# Nanobody substitutions against a Bacillota PC4 domain protein

The target was a transcriptional coactivator p15 (PC4) C-terminal domain-containing protein from Bacillota.

Target sequence: MARKSSEPIQFTIEETIGVLSTTANGWQKELNLVSWNGAQPKFDIRSWSPDHTKMGKGITLTNDEMAALKETIQAAGL

Starting nanobody, numbered sequentially like the target: QVQLVESGGGLVQAGGSLRLSCGASGTPFILDDMGWYRQASGKQRELVASITDDGDTNYADSVKGRFTISRDNAKNTVYLQMNSLKPEDTAVYYCKASVYVADEEYDYWGQGTQVTVSS

Here is the predicted structure of the unmutated complex.
Amino acid sequence: MARKSSEPIQFTIEETIGVLSTTANGWQKELNLVSWNGAQPKFDIRSWSPDHTKMGKGITLTNDEMAALKETIQAAGL
Amino acid sequence: QVQLVESGGGLVQAGGSLRLSCGASGTPFILDDMGWYRQASGKQRELVASITDDGDTNYADSVKGRFTISRDNAKNTVYLQMNSLKPEDTAVYYCKASVYVADEEYDYWGQGTQVTVSS
């Protein structure tokens, strides 16, 4: 695992794919394509504030992981 | 740019108490791990206490029962309540925070706050 000390974390939401849920205070759990520090975009699932200025914890998925997730969901009948 | 700012240090007599605070600014993230390290003059920096974003804590043996770590995720702030202070607790106390994103760990340190415990 790469470890970075005192480096900024910048992000760009390159594509909004979908909203999975919305809480009473307006936070949305979203699936997006996100570029972190100018890297190639990856799929990202996390909660965001309504204005996207704050974010919760999330998970990043490569293209291969997203493809595997799709197959897994289909196999489970979901 | 993430910045960590410690406060609450000072001079206190043995047996006394201090409460350290560390606020994080310049980040849209809720920080994953937060903690306190200390470095006494001529010694290596050592972990004092750590806390995860869901509240799991870890303490150095030398401070268990005397120090309590807590956090306020809405403010991105971590606290260290230090009771029953001893001269051996004299050190510069540093706040540390970590964020895990896109399979990378980002670490941030504060500038430190001096705690001096006199006999």
């Amino acid at each position: 695992m790469a470890r970075k000390s005192s480096e900024p974390i910048q992000f760009t939401i390159e594509e909004t794919i979908g909203v999975l849920s919305t809480t009473a205070n307006g936070w949305q759990k979203e699936l997006n394509l996100v570029s972190w520090n100018g890297a190639q975009p990856k799929f990202d699932i996390r909660s965001w504030s309504p204005d996207h200025t704050k974010m919760g914890k999330g998970i990043t998925l490569t293209n291969d992981e997203m493809a595997a997730l799709k197959e897994t969901i289909q196999a489970a009948g979901l | 740019q993430v910045q960590l700012v410690e406060s609450g240090g000072g001079l206190v007599q043995a047996g006394g108490s201090l409460r350290l605070s560390c606020g994080a600014s310049g980040t849209p993230f809720i920080l994953d791990d937060m903690g306190w390290y200390r470095q006494a003059s001529g010694k290596q920096r050592e972990l004092v206490a750590s806390i995860t974003d869901d509240g799991d804590t870890n303490y150095a043996d030398s401070v268990k029962g005397r120090f309590t770590i807590s956090r306020d995720n809405a403010k991105n702030t971590v606290y260290l309540q230090m009771n029953s202070l001893k001269p051996e607790d004299t050190a510069v106390y540093y706040c540390k925070a970590s964020v895990y994103v896109a399979d990378e760990e980002y670490d941030y340190w504060g500038q430190g706050t001096q705690v001096t415990v006199s006999s």

All structures and binding outcomes described here were computational predictions, not experimental measurements.

## Round 1

With Asp107 to Trp and Tyr108 to Leu in the binder's CDR3, the modelled interface deteriorated. Neither this variant nor the starting design could be placed reliably on the target, so no contact explained the decline. The starting design remained the reference.

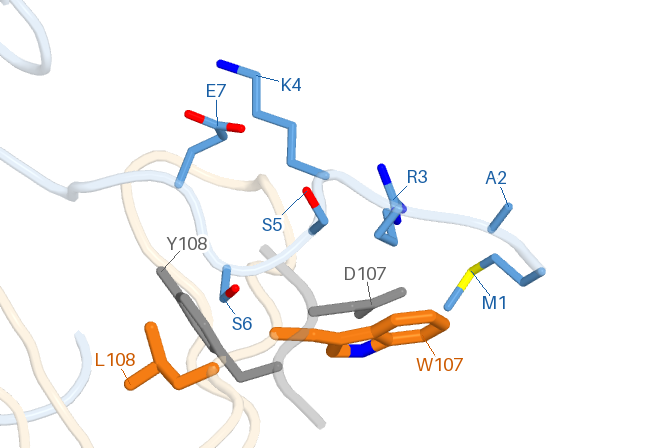
Asp107 to Trp and Tyr108 to Leu beside target Met1 through Glu7, with old side chains gray, new ones orange and target residues blue. These views use one predicted model apiece and draw its polar contacts as dashes; the text follows the consensus of the predictions, so the two can differ.

## Round 2

Glu104 to Phe and Asp107 to Gly, both in CDR3, also made the modelled interface deteriorate. Two negative charges were removed, but the binding orientation stayed uncertain and the cause could not be traced. Neither substitution was kept.

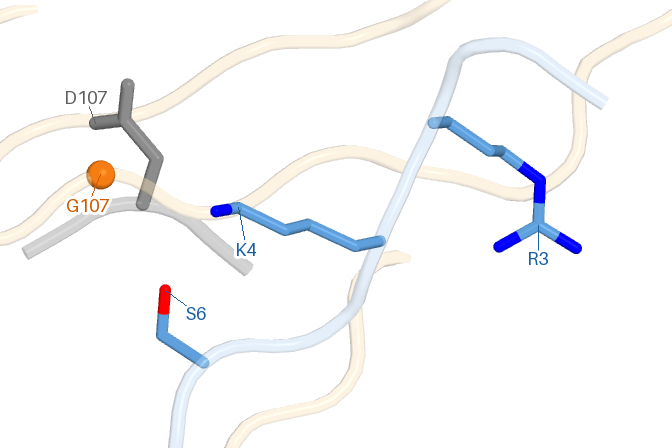
Asp107 to Gly with target Arg3, Lys4 and Ser6.

## Round 3

CDR3 received Val101 to Ile and Tyr106 to Leu, and the modelled interface deteriorated. One side chain grew and the other lost its aromatic ring, but there was no dependable complex in which to assess either. The reference stood.

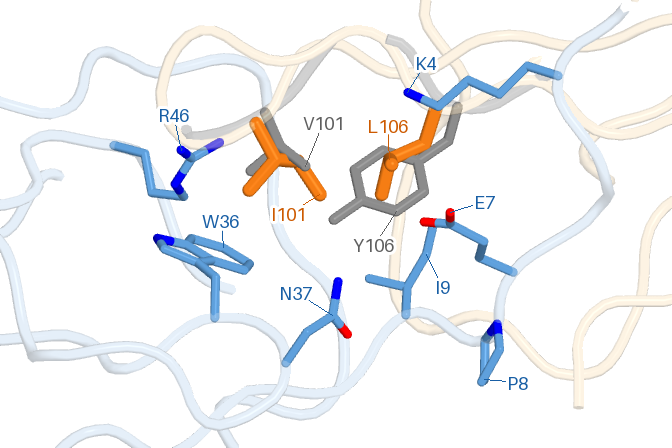
Val101 to Ile and Tyr106 to Leu with target residues including Lys4, Ile9, Trp36 and Asn37.

## Round 4

Thr27 to Glu and Pro28 to Met in CDR1 left the modelled interface essentially unchanged. Contacts could now be described, but they were sparse: Met28 only grazed target Thr53, Lys54 and Met55, and Glu27 found no consistent partner. The pair was set aside.

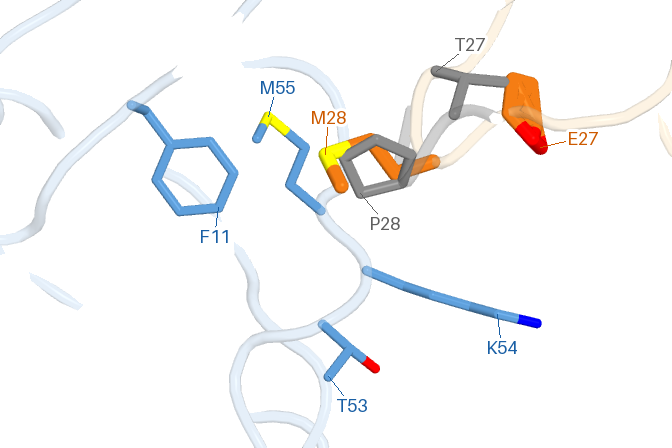
Thr27 to Glu and Pro28 to Met with target Phe11, Thr53, Lys54 and Met55.

## Round 5

After Phe29 to Arg in CDR1 and Glu105 to Tyr in CDR3, the modelled interface held roughly level. Tyr105 rested against target Arg3 and formed a backbone hydrogen bond with target Lys4. Arg29 lay against target Met55 but also near target Arg46, where repulsion may have offset any benefit. The reference was retained.

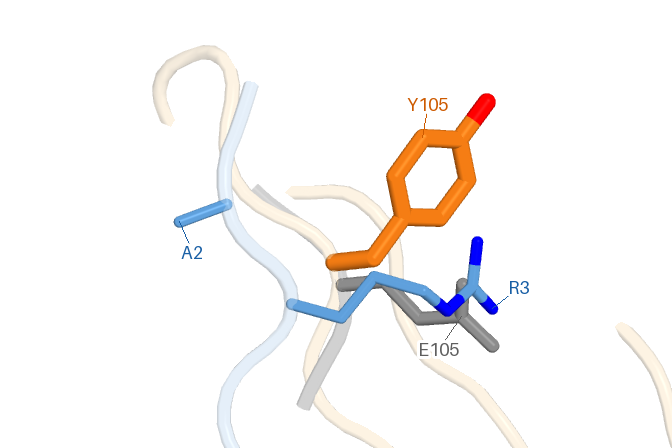
Glu105 to Tyr with target Ala2 and Arg3.

## Round 6

Glu105 to Asp and Asp107 to Ser in CDR3 made no appreciable difference to the modelled interface. Like the reference, this variant had no well-defined placement, so it revealed little about either position and was not adopted.

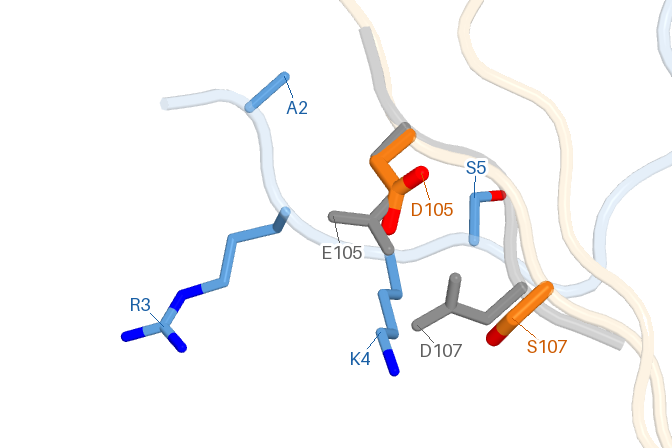
Glu105 to Asp and Asp107 to Ser with target Ala2 through Ser5.

## Round 7

Thr27 to Glu in CDR1 was combined with Tyr100 to Ile and Glu105 to Tyr in CDR3, and the modelled interface improved. A defined complex replaced the uncertain one. Glu27 formed a salt bridge with target Lys54, while Ile100 only brushed target Met1. Tyr105 packed against target Met1 and Arg3, and its backbone hydrogen-bonded to those of target Ala2 and Lys4.

This suggested strand-like pairing between CDR3 and the target's N-terminal segment, which tyrosine and isoleucine would suit, as both favor extended backbones. Glu27 and Tyr105 had each appeared earlier without a gain, but Ile100 was never tested alone, so credit belonged to the combination. The variant became the reference.

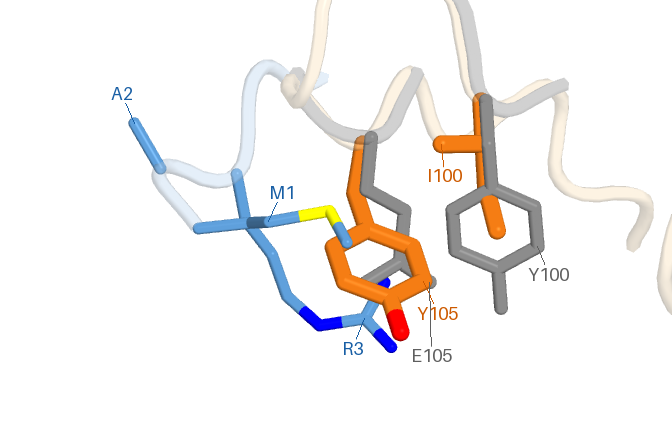
Tyr100 to Ile and Glu105 to Tyr with target Met1, Ala2 and Arg3.

## Round 8

Phe29 to Gly in CDR1 and Val101 to Phe in CDR3 caused the modelled interface to deteriorate sharply. In the reference, both residues touched target Ile9, and Val101 also met target Trp36. The variant had no reliable placement. Glycine may have removed hydrophobic support, or phenylalanine may have crowded a space suited to valine. Both were discarded.

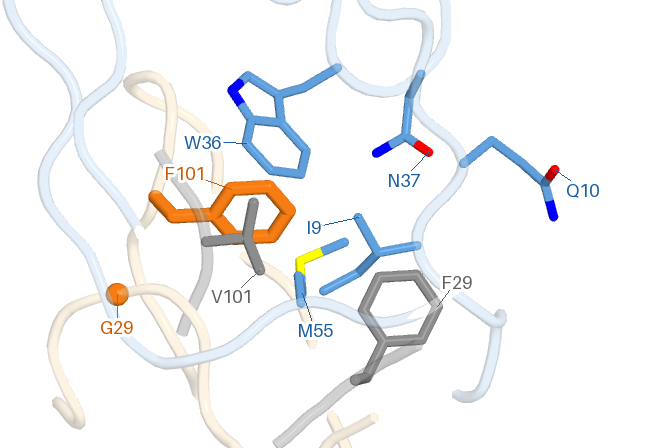
Phe29 to Gly and Val101 to Phe with target residues including Ile9, Trp36 and Met55.

## Round 9

With Phe29 to Leu in CDR1 and Tyr108 to Asp in CDR3, the modelled interface deteriorated severely. Phe29 had contacted target Ile9, while Tyr108 had lain along target Ser6, Glu7 and Ile9 and hydrogen-bonded to the Glu7 backbone. The complex became uncertain, plausibly because aspartate offered little packing surface and brought negative charge near that glutamate, although Leu29 could have contributed. The reference stood.

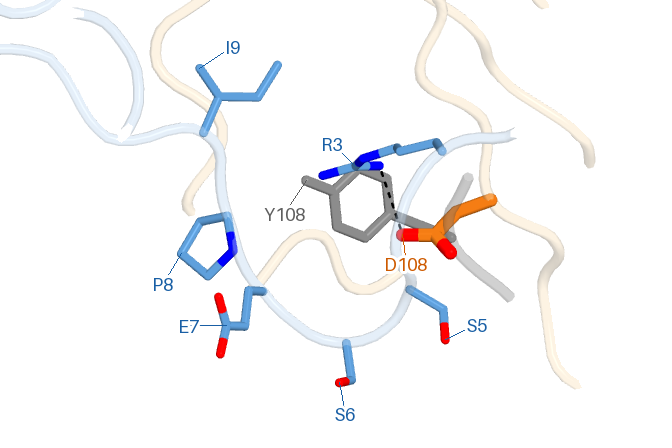
Tyr108 to Asp with target residues including Ser6, Glu7 and Ile9.

## Round 10

The CDR3 substitutions Asp103 to Lys, Asp107 to Met and Tyr108 to Phe produced a large deterioration of the modelled interface. Asp103 had made only glancing contact, but Asp107 had formed a salt bridge with target Arg3 and backbone hydrogen bonds with target Lys4 and Ser6.

Methionine could not supply that charge, phenylalanine lacked the hydroxyl of Tyr108, and lysine added positive charge near a basic target segment. Any of these might explain why no dependable complex remained, and none was kept.

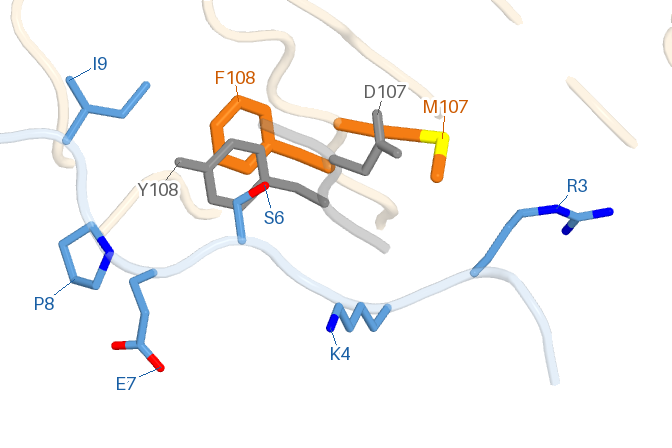
Asp107 to Met and Tyr108 to Phe with target residues including Arg3, Lys4, Ser6 and Glu7.

## Round 11

Asp53 to Glu in CDR2 and Ala102 to Asp in CDR3 left the modelled interface about where it was. Glu53 still touched target Lys57 but lost the salt bridge made by Asp53. Asp102 kept alanine's contact with target Trp36 and added a salt bridge to target Lys42, while CDR1 contacts shifted. One ion pair may simply have compensated for the other, and the reference was retained.

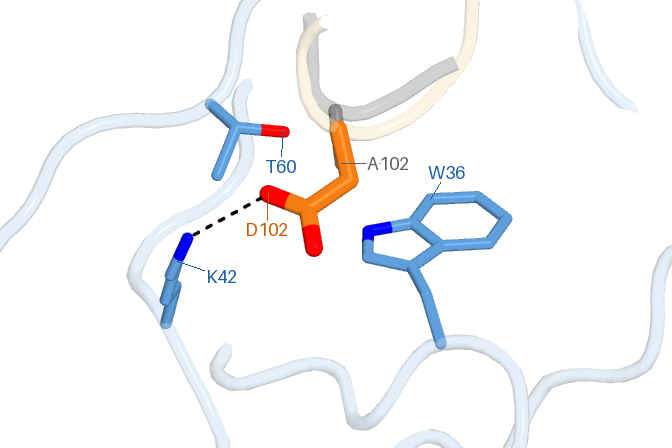
Ala102 to Asp with target Trp36, Lys42 and Thr60.

## Round 12

When CDR1 received Pro28 to Met and Phe29 to Arg, the modelled interface improved. Pro28 had packed against target Phe11 and Met55, and Phe29 against target Ile9. Now Met28 contacted target Ile9 and Met55, and Arg29 lay against target Trp27, a favorable type of partner for arginine. Backbone bonding to target Met55 passed from binder position 28 to positions 27 and 29.

Glu27 also gained contacts with target Ile9, while binder Ile30, Val99 and Tyr106 each lost a contact. Replacing proline may have let the loop settle into a better register. Neither substitution had brought a gain in its earlier pairing, so context evidently mattered. Both entered the reference.

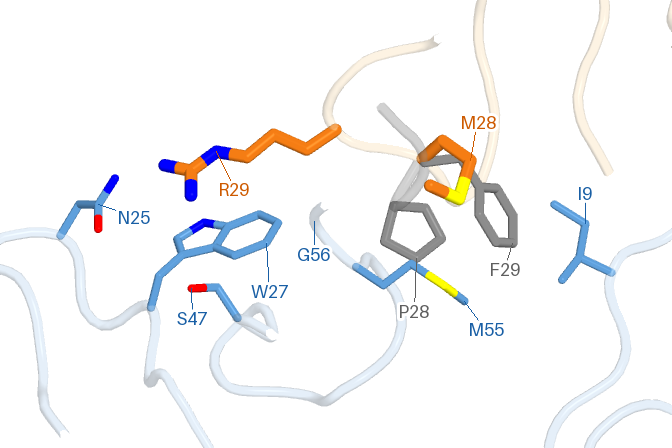
Pro28 to Met and Phe29 to Arg with target residues including Ile9, Trp27 and Met55, the old binder overlaid on the new pose.

## Round 13

Glu27 to Thr, a reversion in CDR1, together with Glu104 to Val in CDR3, improved the modelled interface substantially. Thr27 gave up glutamate's contacts with target Ile9 but kept the backbone bond to target Met55 and packed against that residue. Val104 traded a salt bridge with target Lys4 for packing against target Ala2 and Lys4.

Binder Asp107 gained packing and a hydrogen bond with target Ser5, while binder Gln1 and Tyr105 each lost a contact. Both new residues were β-branched and may have steadied the extended backbones, though their contributions were not separated. This design became the reference.

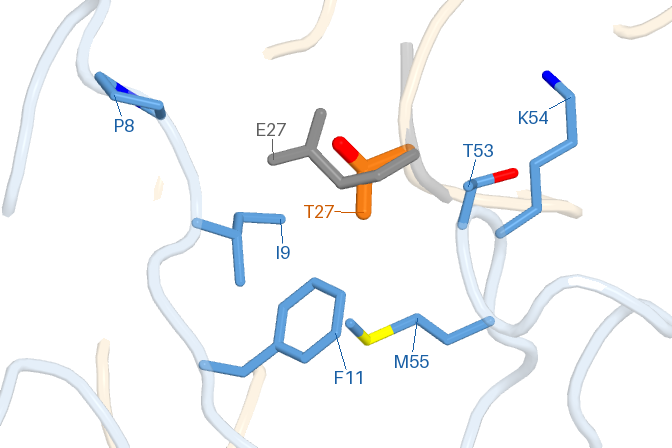
Glu27 to Thr with target residues including Ile9, Lys54 and Met55.

## Round 14

The modelled interface deteriorated on introducing Tyr105 to Val and Tyr106 to Trp in CDR3. Val105 preserved the backbone pairing and the contact with target Arg3. Trp106 still packed against target Lys4 and Ile9 and reached target Glu7, but lacked tyrosine's hydrogen bond to target Asn37. Binder Asp107 lost its hydrogen bond to target Ser5, and CDR1 lost some packing. The larger ring may have disturbed the fit, and both tyrosines were retained.

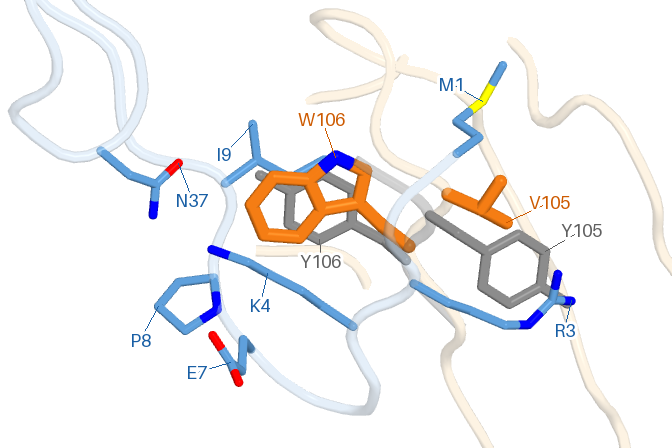
Tyr105 to Val and Tyr106 to Trp with target residues including Arg3, Lys4, Ile9 and Asn37.

## Round 15

Gly26 to Gln in CDR1, Asp53 to Tyr in CDR2 and Asp103 to Met in CDR3 made the modelled interface deteriorate greatly. The Gly26 backbone had hydrogen-bonded to target Lys54, Asp53 had paired with target Lys57, and Asp103 had been peripheral. The variant could not be placed reliably. Since round 11 tolerated losing the Asp53 salt bridge, tyrosine's bulk or the loss of glycine's flexibility may have mattered more. The reference stood.

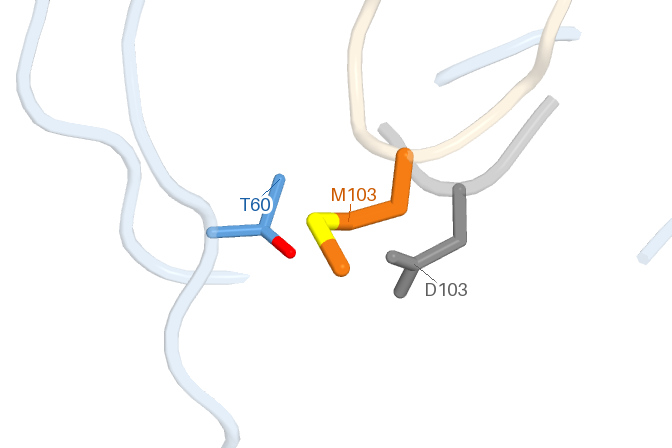
Asp103 to Met with target Thr60, the variant overlaid on the earlier design's pose.

## Round 16

Thr27 to Asp in CDR1 and Tyr106 to Ile in CDR3 led to a steep deterioration of the modelled interface. No reliable complex remained. Aspartate was probably a poor replacement for threonine against target Met55, although glutamate had been accommodated there. Isoleucine could not reproduce the Tyr106 hydrogen bond to target Asn37. Neither was kept.

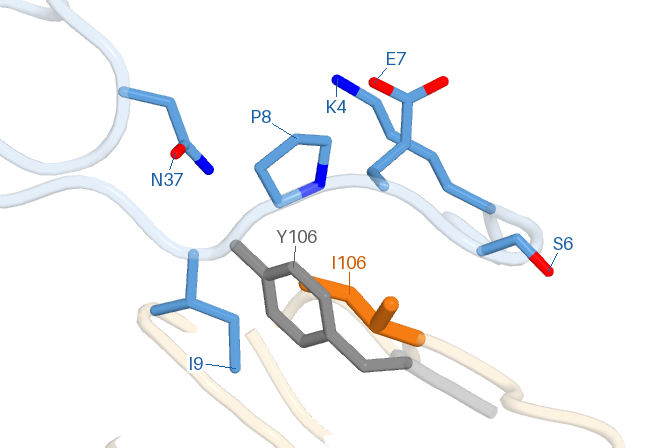
Tyr106 to Ile with target residues including Lys4, Ile9 and Asn37.

## Round 17

With Leu31 to Ile in CDR1 and Tyr108 to Phe in CDR3, the modelled interface deteriorated markedly. Leu31 had only skimmed target Lys57, and Ile31 made no steady contact. Phe108 packed against target Ile9 instead of Ser6 and lost the hydrogen bond to the target's Glu7 backbone. Neighboring Asp107 also lost its contacts with target Ser5. The missing hydroxyl was the likelier cause, although Ile31 could have altered CDR1. The reference was retained.

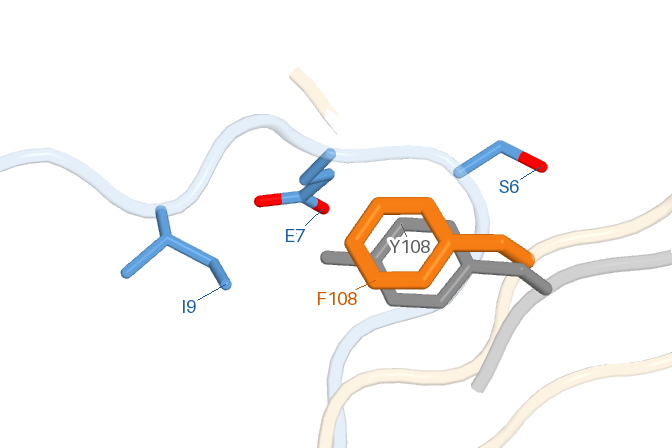
Tyr108 to Phe with target Ser6, Glu7 and Ile9.

## The final design and the target's preferences

The round 13 design was best overall, with a confidently modelled interface greatly improved over the start. It carried Pro28 to Met, Phe29 to Arg, Tyr100 to Ile, Glu104 to Val and Glu105 to Tyr.

Final sequence: QVQLVESGGGLVQAGGSLRLSCGASGTMRILDDMGWYRQASGKQRELVASITDDGDTNYADSVKGRFTISRDNAKNTVYLQMNSLKPEDTAVYYCKASVIVADVYYDYWGQGTQVTVSS

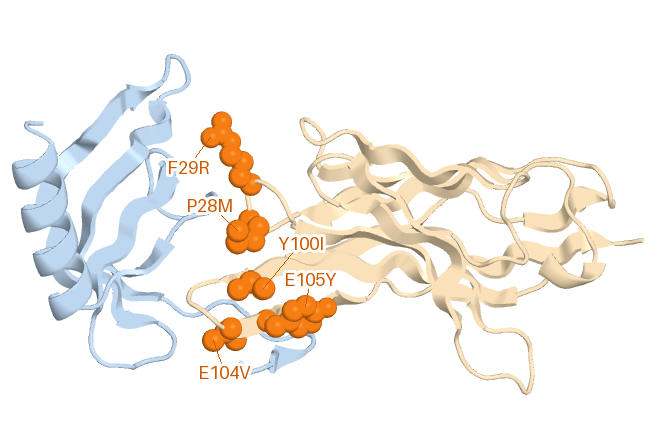
The final complex, with the target pale blue, the binder pale orange and side chains differing from the start as orange spheres.

The predictions favored a CDR3 that paired with the target's N-terminal backbone through binder positions 105 and 107. Suitable side chains were valine at 104 against target Ala2 and Lys4, tyrosine at 105 against target Arg3, and aspartate at 107 for target Arg3 and Ser5. Tyrosines at 106 and 108 combined packing with hydrogen bonds to target Asn37 and the Glu7 backbone. Compact Val101 fitted against target Ile9 and Trp36, and Ile100 met target Met1.

In CDR1, the predictions favored Gly26 beside target Lys54, Thr27 and Arg29 bonding to the target's Met55 backbone, and hydrophobic Met28 against target Ile9 and Met55. Arg29 also covered target Trp27, while binder Asp32 and Asp53 complemented target Lys57.

The models argued against replacing Tyr106, Asp107 or Tyr108, enlarging Val101, or trading backbone pairing and close packing for salt bridges alone. Because substitutions were always tested in groups, these preferences remained inferences about individual positions.